The target is a VRR-NUC domain-containing protein from Psychrobacter. Its binding site consists of a helix face, the strand that follows it and nearby side chains. We begin with a 77-residue minibinder.

Target sequence: MPAKSEDDIQISIIKWAVLQKYKGRTLDYYIVHVPNGGYRKGREGAKLKRMGVQAGYPDLILDIPKGGYHGLRIELKKPKGSVTRDNQKQRIAALIDEGYYAEVCKGFQDTTQTIKRYMAGELLITDKQGEYCD

Starting binder: QEFGINEDKVKLLEEFKDIIEAYVDGDEKAEKKARKKFLKEYLEKHPDSPNNSEDGRMFYFEVLVSLLKYQREAAAQ

Modelled complex:
Amino acid sequence: MPAKSEDDIQISIIKWAVLQKYKGRTLDYYIVHVPNGGYRKGREGAKLKRMGVQAGYPDLILDIPKGGYHGLRIELKKPKGSVTRDNQKQRIAALIDEGYYAEVCKGFQDTTQTIKRYMAGELLITDKQGEYCD
Amino acid sequence: QEFGINEDKVKLLEEFKDIIEAYVDGDEKAEKKARKKFLKEYLEKHPDSPNNSEDGRMFYFEVLVSLLKYQREAAAQ
Repeated sequence: MPAKSEDDIQISIIKWAVLQKYKGRTLDYYIVHVPNGGYRKGREGAKLKRMGVQAGYPDLILDIPKGGYHGLRIELKKPKGSVTRDNQKQRIAALIDEGYYAEVCKGFQDTTQTIKRYMAGELLITDKQGEYCD
Repeated sequence: QEFGINEDKVKLLEEFKDIIEAYVDGDEKAEKKARKKFLKEYLEKHPDSPNNSEDGRMFYFEVLVSLLKYQREAAAQ
């Protein structure tokens, strides 16, 4: 089978989120996609930058505070062969400094398990975040 | 608990289980037939659903297909 793209993995995560409920709403109600991953050139890319598109910002925002964090931010990657860029690492570290939980998640399983642990309040500030807080 | 499985979708899967199983277990011809049947039957059985555009019904079909696959993966563990 051909490897799934990041877009396909993200669509699978949203389908999974519809299968979850939080406070009477499906979980996807609280998930926002940040359209910052495309390489757009010329006037369209320049306009998006002027509108505030931020290169390196995590792909997914979960707007539910849990476990002492202000929210969850996920940089979604394919499970193999993906590379986290310097601007992505810098953005993740900055979000952690501001009290968000922010993480690179590789593939559907990693992402959905991270969301489940976050929603249970089981992610400690020193898990993967310790690598970014210094 | 405030967070958990969407039991409305579990119930919806049971309502359409034969159709979703025909899709998951079938060949390309069976897949097309099952999809078409779901799109028609969902509209008939849930006429007041806010998700009754063709795209909305198609998205729910895909969600139910995913749910069946997740249940089968869990049962195989």

All structures and binding outcomes here are computed predictions, and none has been measured.

The binder's short first strand pairs with the target strand around Lys21, while its third helix lies against target Lys15, Val18 and Leu19. Each mutant is made from the best design so far, the current lead, which at first is the starting binder.

## Mutant 1: I5L+E62Y

Binder Ile5, in the strand, grazes target Leu19, Gln20 and Lys21, while Glu62, in helix 3, forms a salt bridge with target Lys15. This variant is predicted to bind less strongly than the current lead. No reliable pose emerges. Losing the charge pair may be responsible, but the two edits cannot be separated.

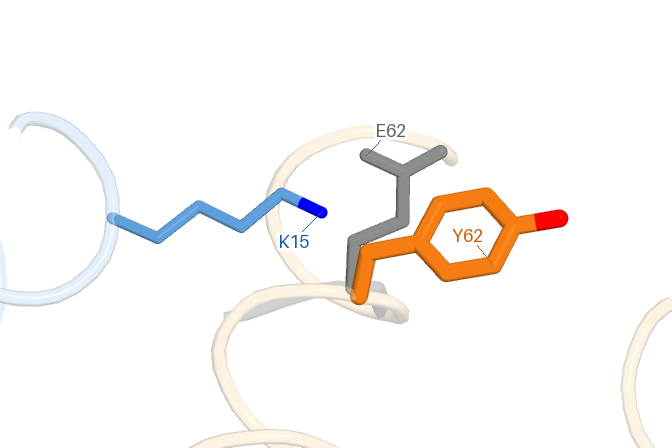
E62Y laid onto the earlier pose beside target Lys15, with the old side chain gray, the new one orange and the target blue. The close-ups each come from a single predicted structure, whose polar contacts are dashed; the discussion ignores those that don't recur across predictions.

## Mutant 2: F59I

Binder Phe59, in helix 3, rests against target Lys15 and Val18. Versus the current lead, F59I is predicted to be the weaker binder. Its placement is uncertain, but a smaller, branched side chain may cover this surface less well than a ring.

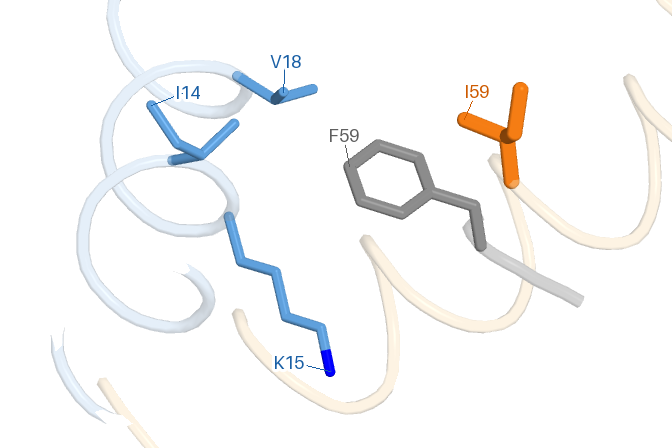
F59I with target Ile14, Lys15 and Val18.

## Mutant 3: S66L

Binder Ser66, in helix 3, only brushes target Lys15. With S66L, predicted binding holds steady. Leucine reaches target Lys15, Trp16 and Leu19, yet these added contacts bring no clear gain, and the edit is set aside.

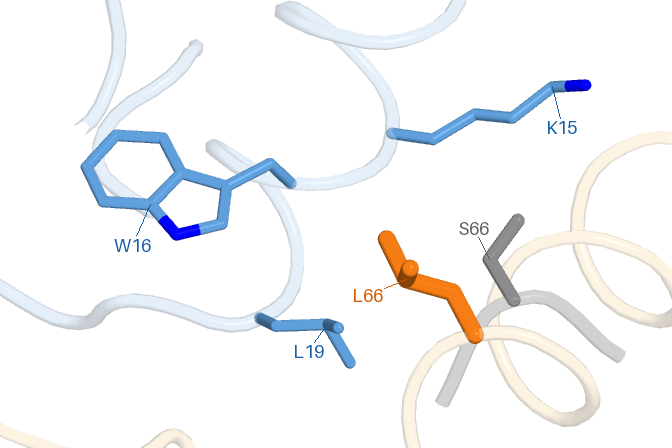
S66L with target Lys15, Trp16 and Leu19.

## Mutant 4: D8M

Binder Asp8, in helix 1, forms a salt bridge with target Lys21. The D8M variant is expected to bind less strongly than the current lead. Its pose is unresolved, but uncharged methionine cannot keep the bridge, which likely explains the loss.

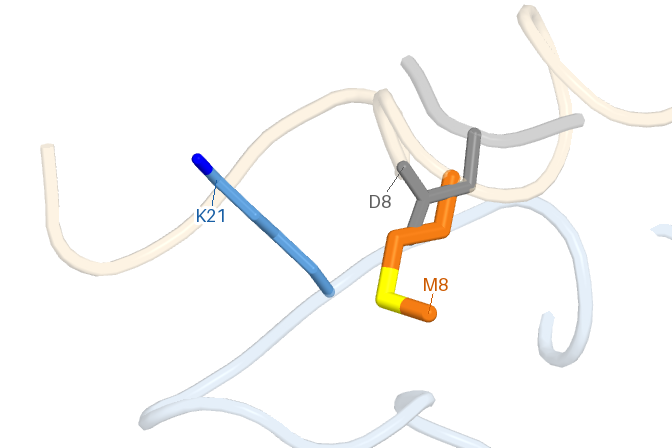
D8M with target Lys21.

## Mutant 5: E2Q+F3I

Binder Glu2 lies against target Tyr22 and Lys23, sharing a backbone hydrogen bond with the latter. Phe3, in the binder's strand, nestles among target Gln20, Tyr22, Leu27 and Met119. Versus the current lead, this variant is modelled as an equally good binder and is not kept.

Gln2 only skims target Lys21 and Tyr22, and binder Asn6 loses its packing against target Gln20. Ile3 meets target Tyr22, Leu27, Lys116 and Met119, suggesting that an aliphatic group can also serve this patch.

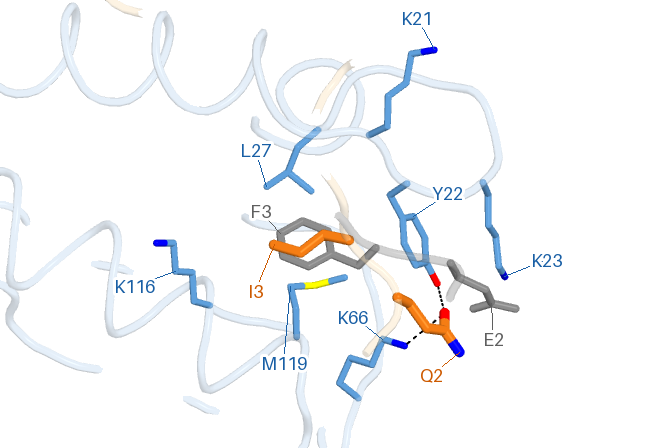
E2Q+F3I with target Lys21, Tyr22, Lys23, Leu27, Lys66, Lys116 and Met119.

## Mutant 6: L67M

Binder Leu67, in helix 3, leans on target Leu19. With L67M, computed binding is about unchanged, so the lead stands. Methionine keeps that hydrophobic contact, and the loss of binder Asn6's hydrogen bond to target Val18 has no evident cost.

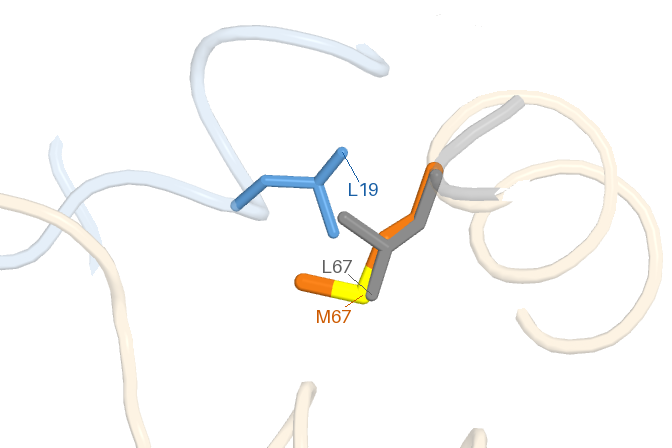
L67M with target Leu19.

## Mutant 7: L67F

The same leucine, beside target Leu19, now becomes aromatic. This variant is predicted to bind about as strongly as the current lead and is not kept. Phenylalanine still meets Leu19, although binder Asn6 loses its bond to target Val18 and binder Asp8 its bridge to target Lys21. The contacts do not explain why this is tolerated.

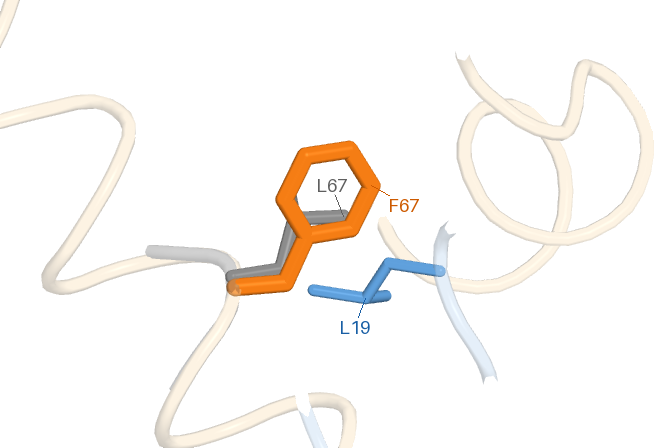
L67F with target Leu19.

## Mutant 8: N6Q

Binder Asn6, in the loop after the strand, hydrogen-bonds to the backbone of target Val18 and Leu19 and fits against Leu19, Gln20 and Lys21. Versus the current lead, N6Q is the weaker binder in the prediction. It has no dependable pose. Glutamine's extra carbon may push the amide past its backbone partner.

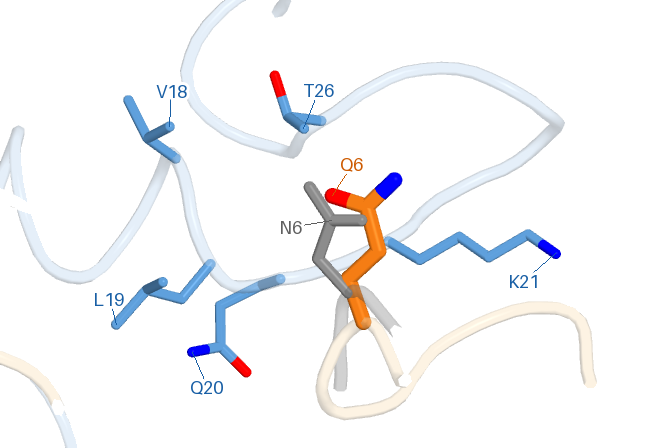
N6Q with target Val18, Leu19, Gln20, Lys21 and Thr26.

## Mutant 9: K69R+Y70M

Neither Lys69 nor Tyr70, in the binder's third helix, touches the target consistently. With K69R+Y70M, modelled binding stays level, and the lead is unchanged. Arg69 finds no steady partner, while Met70 reaches target Trp16 and Leu19 without evident benefit.

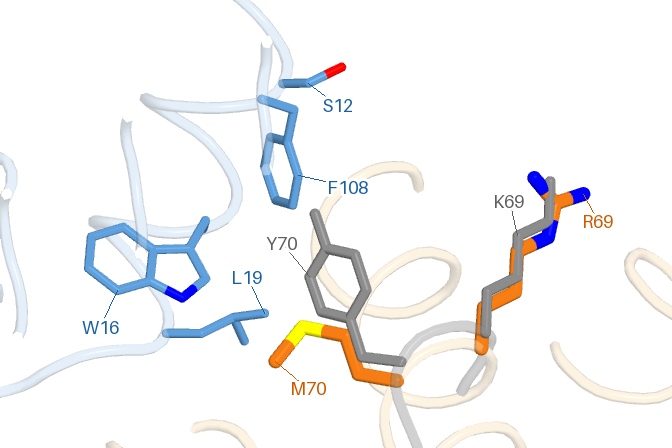
K69R+Y70M with target Ser12, Trp16, Leu19 and Phe108.

## Mutant 10: D8E+V63W

Binder Asp8 pairs with target Lys21, and Val63, in helix 3, sits against target Lys15, Val18 and Leu19. This variant is computed to bind less strongly than the current lead. It cannot be placed with confidence. Glutamate keeps the charge, so crowding by tryptophan is the likelier cause, though neither edit is tested alone.

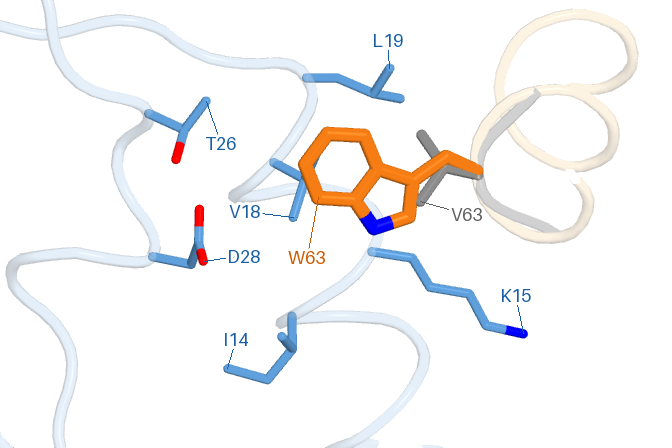
V63W laid onto the earlier pose, with target Ile14, Lys15, Val18, Leu19, Thr26 and Asp28.

## Mutant 11: I5V

Binder Ile5 makes only glancing contact with target Leu19, Gln20 and Lys21. Versus the current lead, I5V is predicted to be an equally good binder and is not adopted. Valine still grazes Leu19 and Gln20, so the missing carbon probably contributes little.

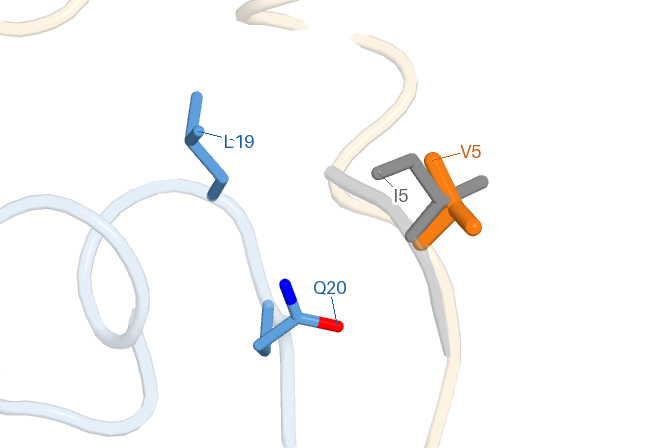
I5V with target Leu19 and Gln20.

## Mutant 12: L67G

This edit removes the side chain that binder Leu67 lays against target Leu19. With L67G, predicted binding improves, and this becomes the current lead. Glycine scarcely reaches Leu19, and binder Lys9 also loses its contact there. The contacts do not explain the gain. Since leucine, methionine and phenylalanine perform alike, removing bulk may let the helix settle better.

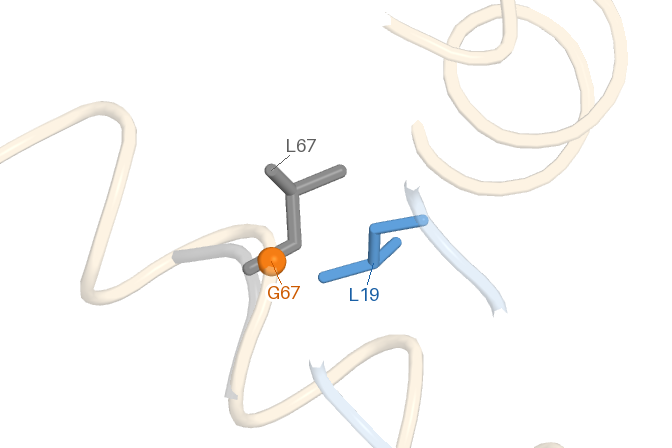
L67G with target Leu19.

## Mutant 13: Y60L

Binder Tyr60, in helix 3, has no lasting contact with the target. The Y60L variant is predicted to bind more strongly than the current lead, so the edit is carried forward with L67G. Leu60 has no steady target contact either, but binder Glu2 regains its original packing on target Tyr22 and backbone bond with Lys23. The effect is presumably indirect, perhaps through the binder's own packing.

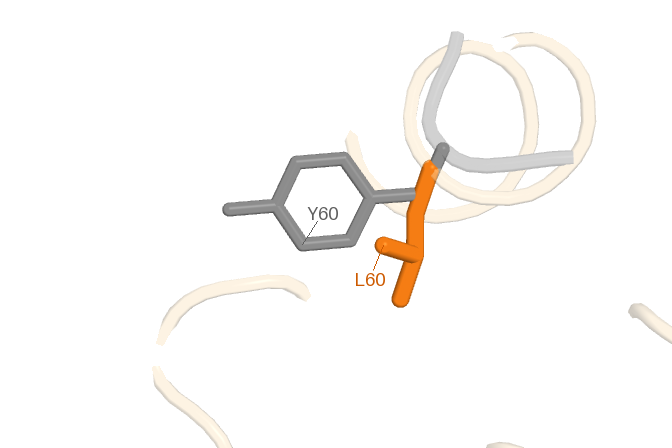
Y60L, with no target residue near enough to draw.

## Mutant 14: K17P

Binder Lys17, in helix 1, has no regular partner on the target. Versus the current lead, K17P is expected to be the weaker binder. Proline gains no partner and lacks the backbone hydrogen-bond donor that a helix uses, so it may disturb the fold.

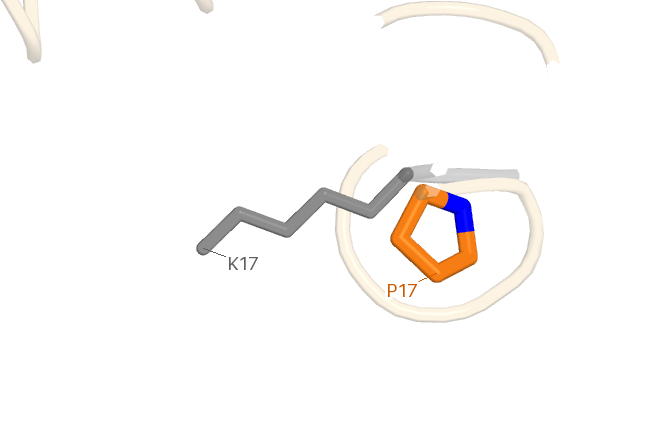
K17P, with no target residue near enough to draw.

## Mutant 15: E2M+V63L

Binder Glu2 contacts target Tyr22 and Lys23, while binder Val63 meets target Lys15, Val18 and Leu19. With E2M+V63L, predicted binding weakens sharply. No trustworthy pose remains. Both mutants that enlarge Val63 lose ground, which suggests a tight space, but each carries a second edit.

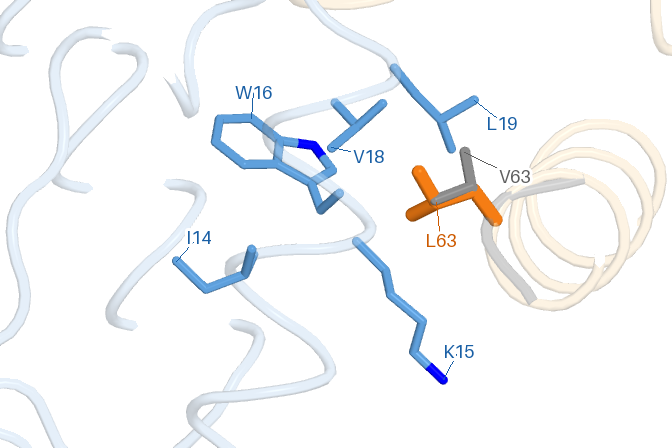
V63L laid onto the earlier pose, with target Ile14, Lys15, Trp16, Val18 and Leu19.

## Mutant 16: S66L+Y70L

In the current lead, binder Ser66 brushes target Lys15 and Leu19, and Tyr70 now rests on target Trp16, Leu19 and Phe108. The variant is predicted to bind far more strongly and becomes the current lead.

Leu66 covers target Lys15, Trp16, Leu19 and Phe108, while Leu70 contacts Phe108. Two leucines a helical turn apart plausibly suit this largely hydrophobic patch. S66L alone makes little difference in the starting binder, so the gain may depend on Y70L, on the pairing or on the edits already kept.

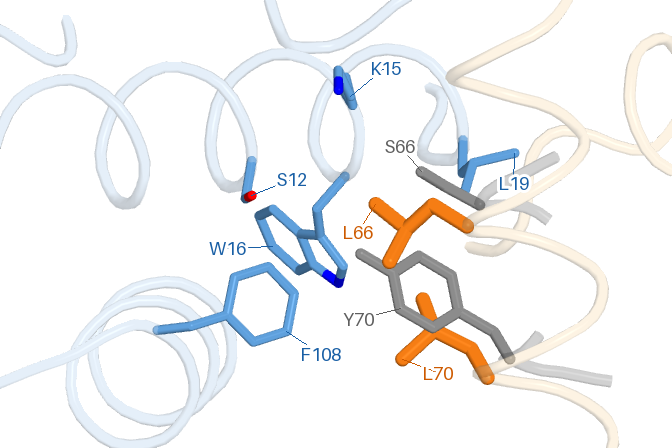
S66L+Y70L with target Ser12, Lys15, Trp16, Leu19 and Phe108.

## Mutant 17: G4D

Binder Gly4, in the strand, shares a backbone hydrogen bond with target Lys21. Versus the current lead, G4D is modelled as the weaker binder. The bond survives, so the contacts do not explain the loss. Aspartate may suit this backbone shape less well.

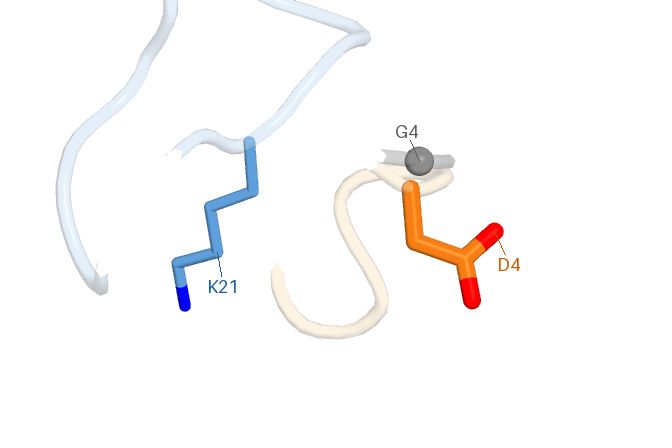
G4D with target Lys21.

## What the target wants

The best design is mutant 16, which carries Y60L+S66L+L67G+Y70L. It has a confidently modelled interface and is predicted to bind far better than the start.

Final binder: QEFGINEDKVKLLEEFKDIIEAYVDGDEKAEKKARKKFLKEYLEKHPDSPNNSEDGRMFLFEVLVLGLKLQREAAAQ

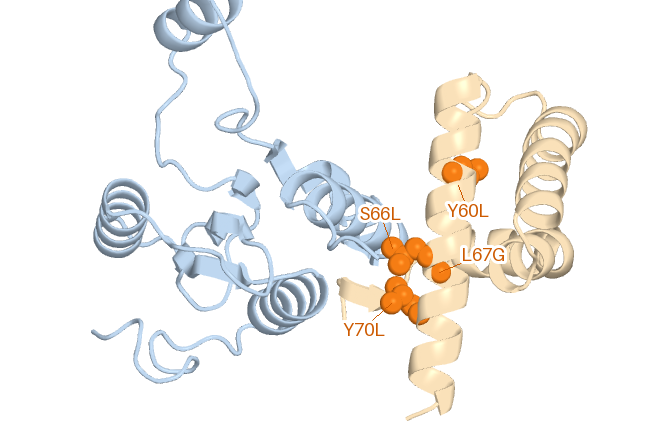
The final complex, with the target pale blue, the binder pale orange and side chains that differ from the start as orange spheres.

Along the target strand, the predictions favor backbone pairing through binder positions 2, 4 and 6, with glycine at 4 and asparagine at 6. They also favor a hydrophobic group at 3, facing target Tyr22, Leu27 and Met119, and aspartate at 8, near target Lys21.

Along the target helix, they favor binder Phe59 and, less certainly, a compact Val63 and an acidic Glu62 opposite target Lys15. Leucines at 66 and 70 do well together over the patch around target Trp16 and Phe108, in a binder with glycine at 67 and leucine at 60.

The predictions argue against lengthening binder Asn6, replacing Gly4 with aspartate or putting proline in helix 1, and probably against enlarging Val63 or removing the charge at 8 or 62.